A histidine sits in a loop just past the end of a glutamate-rich helix, where its ring offers a binder both a surface to lie against and hydrogen bonds. It belongs to the target, a putative Se/S carrier protein-like domain-containing protein from Clostridia.

Target sequence: MRKKERKAVITFQNTTSAMAMEKLCKEKGISGRIIPVPRCITAGCGLAWSANPEVRFELENFMEENHIGYDQIYEIEI

The starting antibody Fv: VH: QVQLQQSGPELVRPGASVKMSCKASGYTFTLYNMHWVKQRPGQALEWIGMIYAGNDKTTLNQKFRGKATLNVDKSSNTAYMQLSSLTSEDSAVYYCARLRHPEAYWGQGTTLTVSS VL: DIQMTQSPASLSASVGETVTITCRASENINDRLTWYQQKQGKSPQLLVYNANSLAEGVPSRFSGSGSGTQFSLKINSLQPEDFGGYFCQHRHNIQRTFGGGTKLEVK

Here is the predicted structure of the unmutated complex.
Amino acid sequence: MRKKERKAVITFQNTTSAMAMEKLCKEKGISGRIIPVPRCITAGCGLAWSANPEVRFELENFMEENHIGYDQIYEIEI
Amino acid sequence: QVQLQQSGPELVRPGASVKMSCKASGYTFTLYNMHWVKQRPGQALEWIGMIYAGNDKTTLNQKFRGKATLNVDKSSNTAYMQLSSLTSEDSAVYYCARLRHPEAYWGQGTTLTVSS
Amino acid sequence: DIQMTQSPASLSASVGETVTITCRASENINDRLTWYQQKQGKSPQLLVYNANSLAEGVPSRFSGSGSGTQFSLKINSLQPEDFGGYFCQHRHNIQRTFGGGTKLEVK
């Protein structure tokens, strides 16, 4: 039986933005990972970023500083 | 200690271009976006866009594409905005600002008057 | 783009009164709403970030609330220095939009 965890899930307007997020987070050592968009979310791009909800503010600043466009930020159990 | 010092007022003719500056001090310039904001007299604030001083990446409000161009000079810690093809609608106060949670620092504004 | 509808556009009140200003976003912006104060002839000053967090040095008579699409700024027991302009701004995504502003005038 798999325990669900509360995660910040960021969806993107396109695959280019999702890949930019992954590349830049890897370069800067920002924790998190690309996941398939969870079934409870409908999004245009099939990829999302999953991270610890407690760093949502820092991720928003990071995306702003790197001009990474996103669609929405969800806080959900997965 | 963070200060944003903007260039002085400008009086220009329709059709011309103008370039205004925002000199930053008191922080590491290349780690932050610089935002630009327009305010016509008695009107709301309008966000023009931002430029990341570290790599020159720029995001503009669609309304200002073709109107505003943002640049930085890292050696002088100065952000620049150029406005082109000026009309009376461009007469306003223009602010630069460093807007990053949880802080907001604004310049004093540059008044642009476009007059025939 | 996300539209911000701020109301009222103007408001008259007396020192000591409590007032509420509202902003509505056309889309869910979670808690990414900022409030600024702007005195006539001056640059804006940060009041509230993340919908309900007071900026450093802001008196506790100011409070922000809301999430999603509905947000409010409340000013308890107005002081003479509180009259002026108030603006909301969203910080959703890498775009920004200001509300239309509220002019708070002494009655």

That histidine is H67, and the helix carries E60, N61, E64 and E65. Target residues have no prefix, while antibody residues take H: for the heavy chain and L: for the light. Numbering runs sequentially along each chain. All structures and outcomes here are predictions, and no experiment backs them. Each trial is compared with the current lead, initially the starting design.

Q: L:R96, in CDR-L3, forms a salt bridge with E64. What does L:R96->S do?

A: The prediction is essentially unchanged, and the mutation is not kept. Serine makes no lasting contact, but L:R32 picks up a salt bridge with E64, which may compensate.

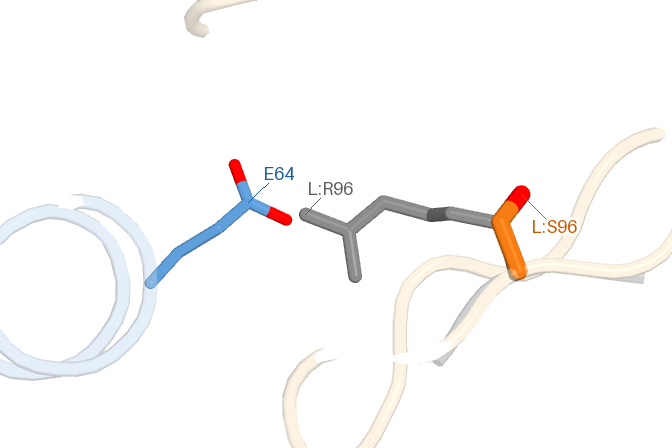
L:R96->S beside E64, with the old side chain gray, the new one orange and target residues blue. Each close-up shows one of several predicted models, with close polar atoms joined by dashes; the discussion ignores those that don't recur across predictions.

Q: H:R100, in CDR-H3, lies against N61 and E65 and pairs with the charge of E65. How does H:R100->Y fare?

A: It gives a predicted gain and becomes the current lead. Tyrosine keeps the packing without the salt bridge, and L:I94 now meets E64. Covering this part of the helix may matter more here than matching its charge.

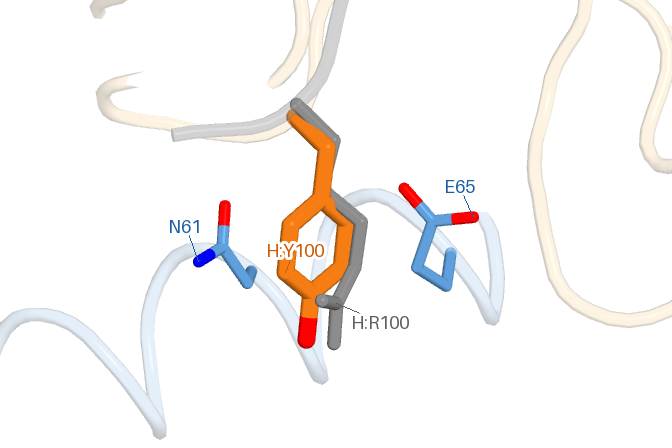
H:R100->Y with N61 and E65.

Q: H:I51, in CDR-H2, only grazes H67. What follows from H:I51->L?

A: A large predicted loss, with no reliable placement of the antibody. So faint a contact does not explain this; the different branching may disturb the loop.

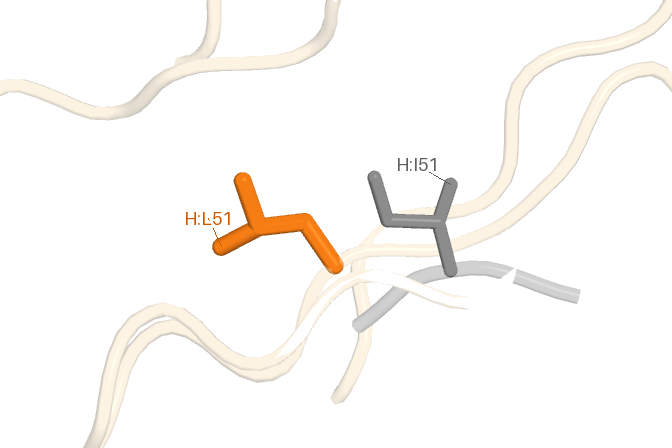
Close-up of H:I51->L.

Q: H:P102, in CDR-H3, has no persistent contact with the target. What about H:P102->D?

A: It comes out far behind in the prediction, and the binding arrangement is uncertain. Proline may hold the loop in shape, while aspartate brings negative charge toward an already acidic site.

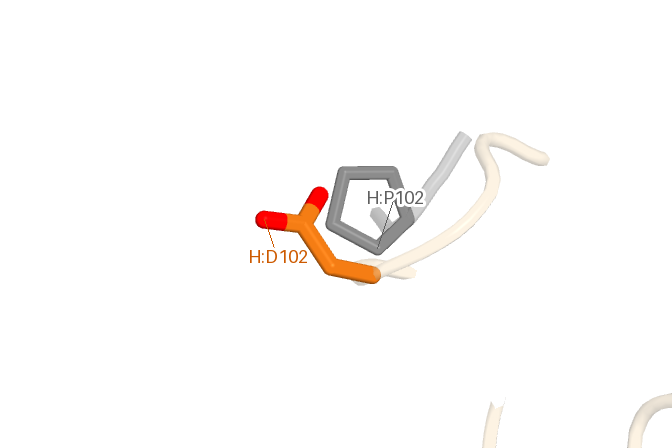
H:P102->D, overlaid on the earlier design's pose.

Q: H:H101, in CDR-H3, rests on F57, and its backbone hydrogen-bonds to N61. What happens with H:H101->S?

A: The modelled interaction gets much weaker, and no trustworthy pose emerges. In this design, with tyrosine next door, the loop may depend on the histidine ring for support.

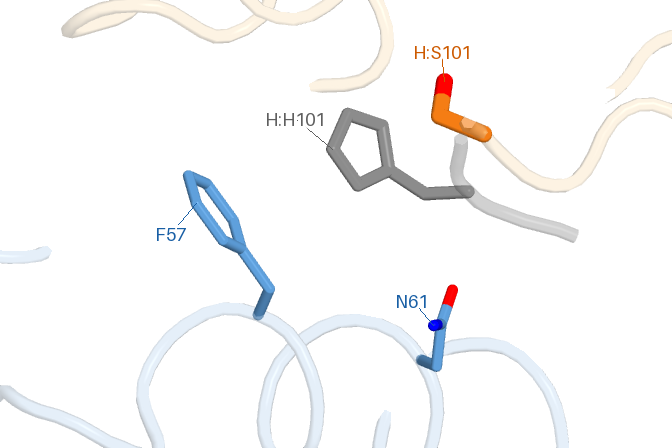
H:H101->S with F57 and N61, overlaid on the earlier design's pose.

Q: H:Y52, in CDR-H2, leans on E65. Where does H:Y52->S leave the design?

A: It comes out ahead in the prediction and is carried forward with H:Y100. Serine just brushes H67, but H:N33 now packs against that histidine, while light-chain hydrogen bonds to the strand residues D71 and Q72 disappear. Removing the bulky ring plausibly lets the heavy chain settle around H67.

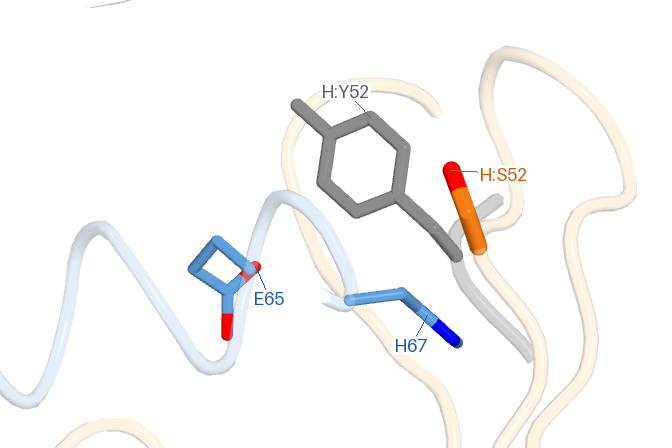
H:Y52->S with E65 and H67.

Q: L:I94, in CDR-L3, nestles among M63, E64, H67, I68 and Y70. What is the effect of L:I94->G?

A: The predicted loss is large, and the complex cannot be modelled with confidence. Glycine probably leaves a hollow where isoleucine fills the junction of helix and loop, and may also loosen the CDR.

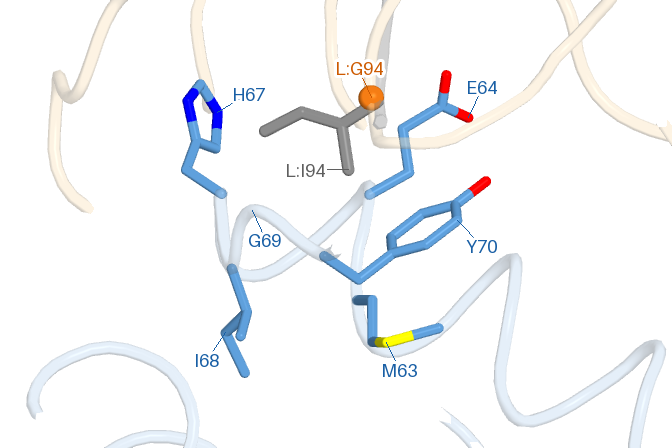
L:I94->G with M63, E64, H67, I68, G69 and Y70, overlaid on the earlier design's pose.

Q: H:N33, in CDR-H1, hydrogen-bonds to H67 and the backbone of E64, bonds to E65 through its own backbone, and packs against E65 and H67. How does H:N33->S compare?

A: The modelled interaction gets weaker. Serine bonds only to E65, H:M50 loses H67, and L:I94 loses M63 and I68. New hydrogen bonds from H:H35 and H:S52 do not make up the difference. Asparagine seems to have the reach to link the helix end to the histidine.

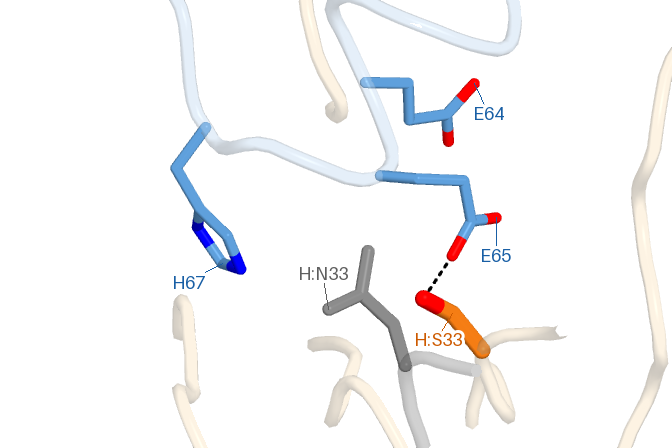
H:N33->S with E64, E65 and H67.

Q: H:S52 makes only glancing contact with H67. What does H:S52->G change?

A: The two designs are about level in the prediction, so serine stays. Glycine also skims H67, while H:N55 and H:K57 gain hydrogen bonds to the target backbone. This suggests that small size counts for more than the hydroxyl.

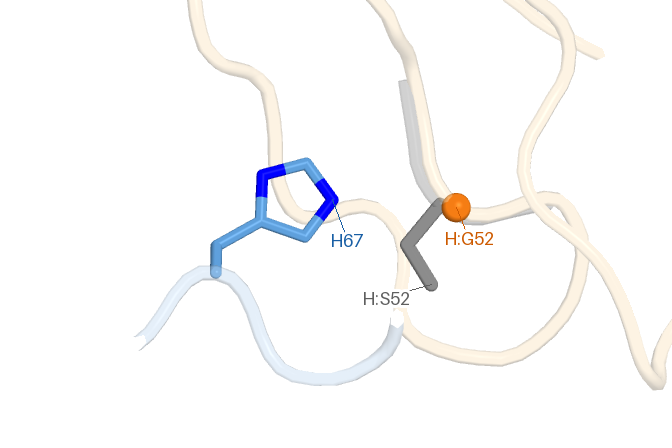
H:S52->G beside H67.

Q: And H:S52->D, at the same position on the edge of H67?

A: The result is a large predicted loss, with no dependable pose. Since even tyrosine allows docking here, size alone is an unlikely cause. Repulsion from nearby E65 is more plausible.

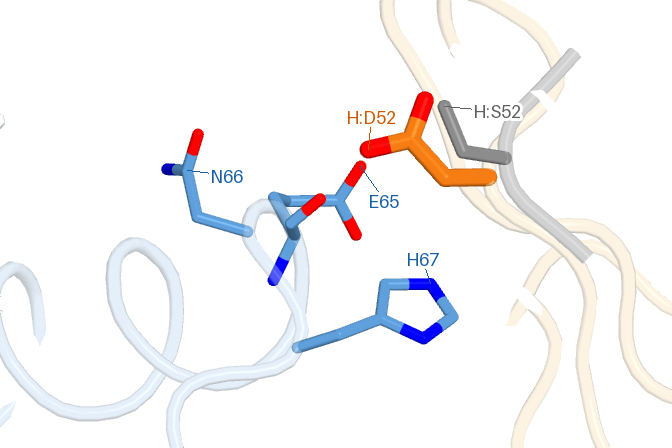
H:S52->D with E65, N66 and H67, overlaid on the earlier design's pose.

Q: H:Y100 covers N61 and E65, while H:H101 touches F57 and bonds to N61 through its backbone. What does H:Y100->R/H:H101->S do?

A: The modelled interaction gets stronger, and this becomes the current lead, retaining H:S52. Arginine keeps the packing and restores the E65 salt bridge. Serine gives up F57 but preserves the backbone bond, and L:R32 replaces L:R91 as the partner of E60.

Neither mutation can take the credit alone. Each runs against an earlier result, obtained with H:Y52 and a different neighbor in CDR-H3, so these positions appear to depend on their surroundings.

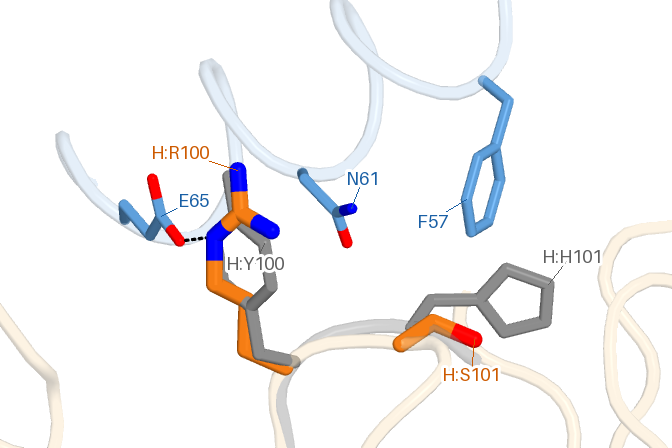
H:Y100->R/H:H101->S with F57, N61 and E65.

Q: H:K57, in CDR-H2, lies along H67 and hydrogen-bonds to it through its backbone. How does H:K57->Y turn out?

A: It falls behind in the prediction. Tyrosine still contacts H67, but the backbone bond goes, as does the bond from L:R32 to Q72. The stiffer ring may shift the loop, and lysine's charge may suit the acidic surface better.

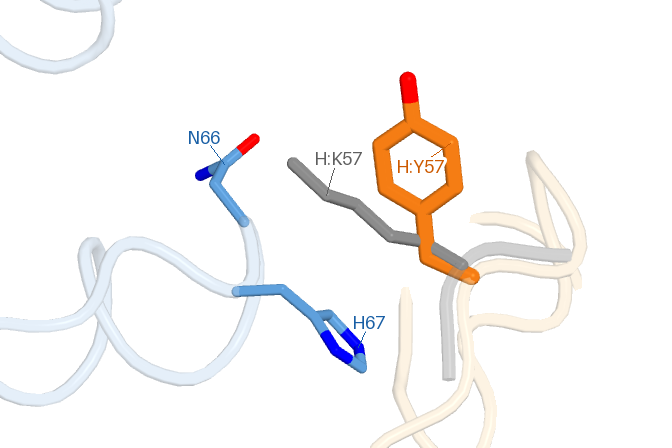
H:K57->Y with N66 and H67.

Q: H:P102 still has no stable contact. What does H:P102->D do now that H:R100 and H:S101 precede it?

A: Again there is a large predicted loss and no convincing placement. The same result with different neighbors points to a problem with the substitution itself.

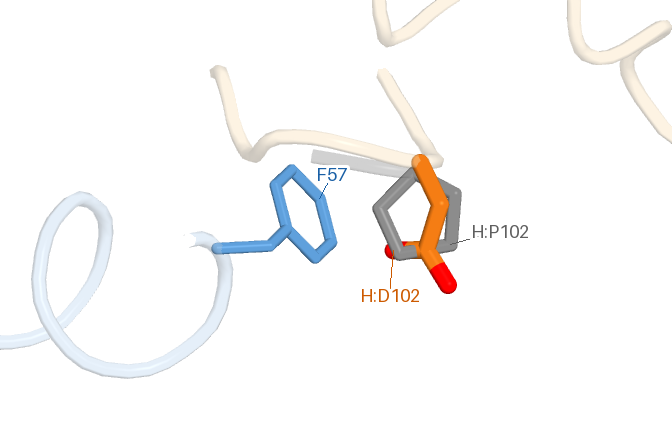
H:P102->D with F57, overlaid on the earlier design's pose.

Q: With H:K57 against H67 and H:P102 making no regular contact, what comes of H:K57->Y/H:P102->D?

A: The modelled interaction gets much weaker, although a pose does form. Tyrosine rests on H67 without the backbone bond, and aspartate hardly reaches N61. H:R100 gains a salt bridge with E58, but H:N33 loses its bond to H67 and H:M50 leaves E64 and H67. Both mutations are unfavorable alone, and together they seem to loosen the hold on the histidine.

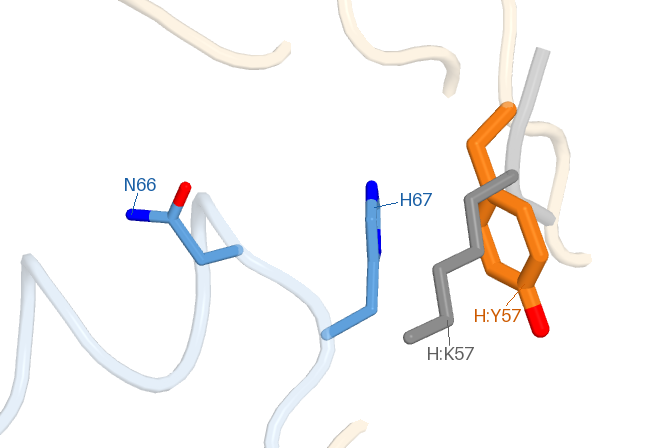
H:K57->Y with N66 and H67.

Q: Neither H:L31, in CDR-H1, nor H:P102 touches the target consistently. What about H:L31->K/H:P102->D?

A: The pair ends up far behind in the prediction, with its position on the target unresolved. H:P102->D does this alone, so lysine offers no rescue, and its own effect is unknown.

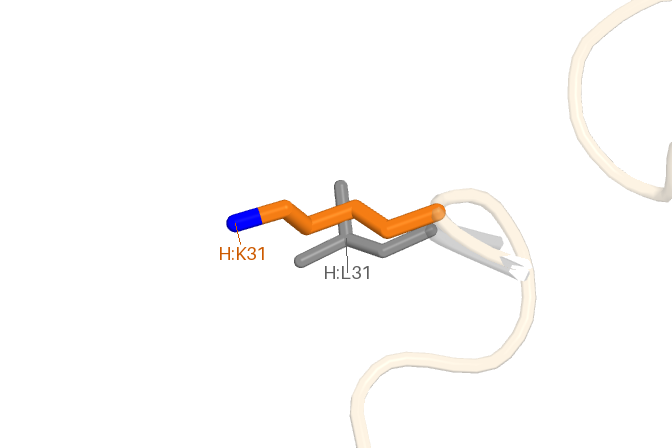
The H:L31->K mutation, overlaid on the earlier design's pose.

Q: L:R91, in CDR-L3, hydrogen-bonds to N61 and forms a salt bridge with E64. What happens with L:R91->H?

A: It brings a large predicted loss, leaving no credible docking arrangement. Histidine is shorter and mostly neutral, so it probably cannot reach and pair with the helix as arginine does.

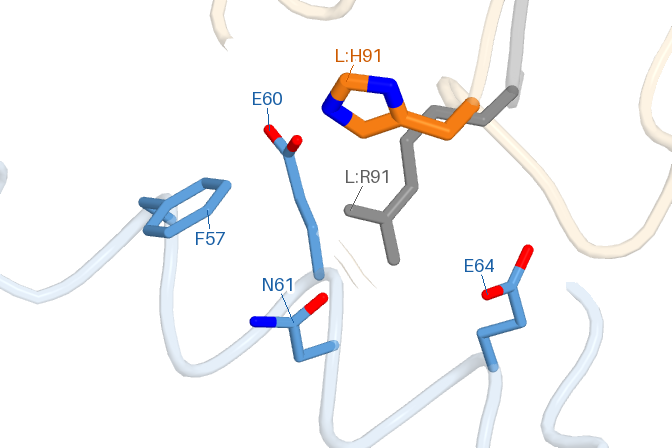
L:R91->H with F57, E60, N61 and E64, overlaid on the earlier design's pose.

Q: L:Y49 is a framework residue with no sustained target contact. What is the outcome of L:Y49->L?

A: The modelled interaction gets much weaker. Leucine makes no lasting contact either. The light chain gains hydrogen bonds to Q72 and I73, but L:R32 loses its bond to Y70 and H:M50 loses E64. The cause looks indirect: tyrosine may brace the neighboring loops.

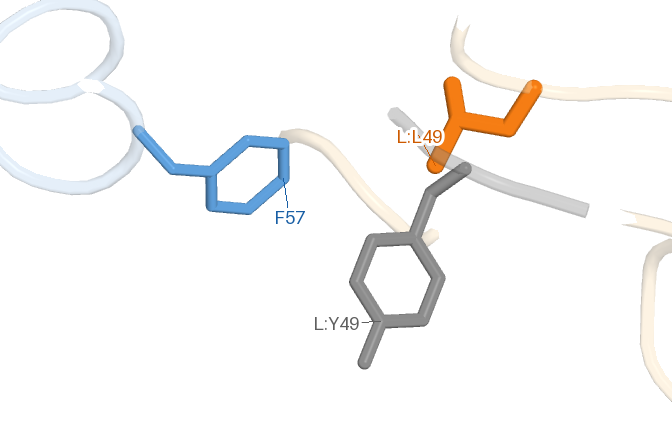
L:Y49->L with F57.

The best design overall comes from H:Y100->R/H:H101->S and differs from the start only by H:Y52->S/H:H101->S. It is far ahead of the start in the prediction, with moderate confidence in its interface.

Final design: VH: QVQLQQSGPELVRPGASVKMSCKASGYTFTLYNMHWVKQRPGQALEWIGMISAGNDKTTLNQKFRGKATLNVDKSSNTAYMQLSSLTSEDSAVYYCARLRSPEAYWGQGTTLTVSS VL: DIQMTQSPASLSASVGETVTITCRASENINDRLTWYQQKQGKSPQLLVYNANSLAEGVPSRFSGSGSGTQFSLKINSLQPEDFGGYFCQHRHNIQRTFGGGTKLEVK

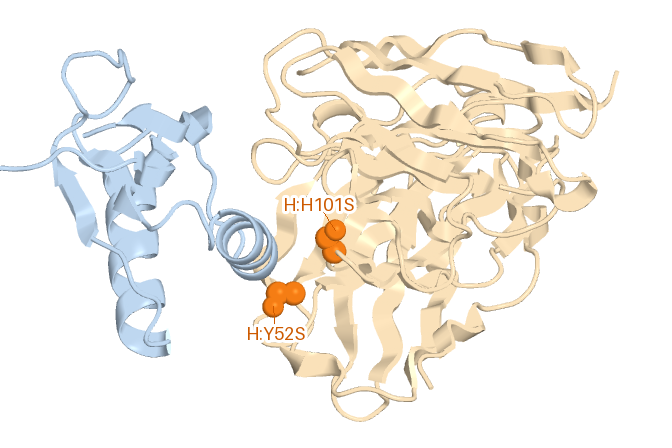
The final complex, with the target pale blue, the binder pale orange and side chains that differ from the start as orange spheres.

Against this target, the predictions favor surrounding H67 with H:N33, H:M50, H:K57 and H:T59, which combine packing and hydrogen bonds, beside a small, uncharged residue at H:52. They favor a hydrophobic side chain like L:I94 where helix meets loop. The acidic helix suits long, positive side chains: L:R91 at N61 and E64, L:R32 at E60, and H:R100 at E65, alongside H:S101. L:R96 appears replaceable. L:H92 and L:N93 add backbone-directed hydrogen bonds at D71 and Y70, though neither is varied.

The predictions argue against aspartate at H:52 or H:102, tyrosine at H:57, and shortening H:N33, L:R91 or L:I94. They also favor keeping H:I51, H:P102 and L:Y49, which have little direct contact but probably support the loops that meet the target.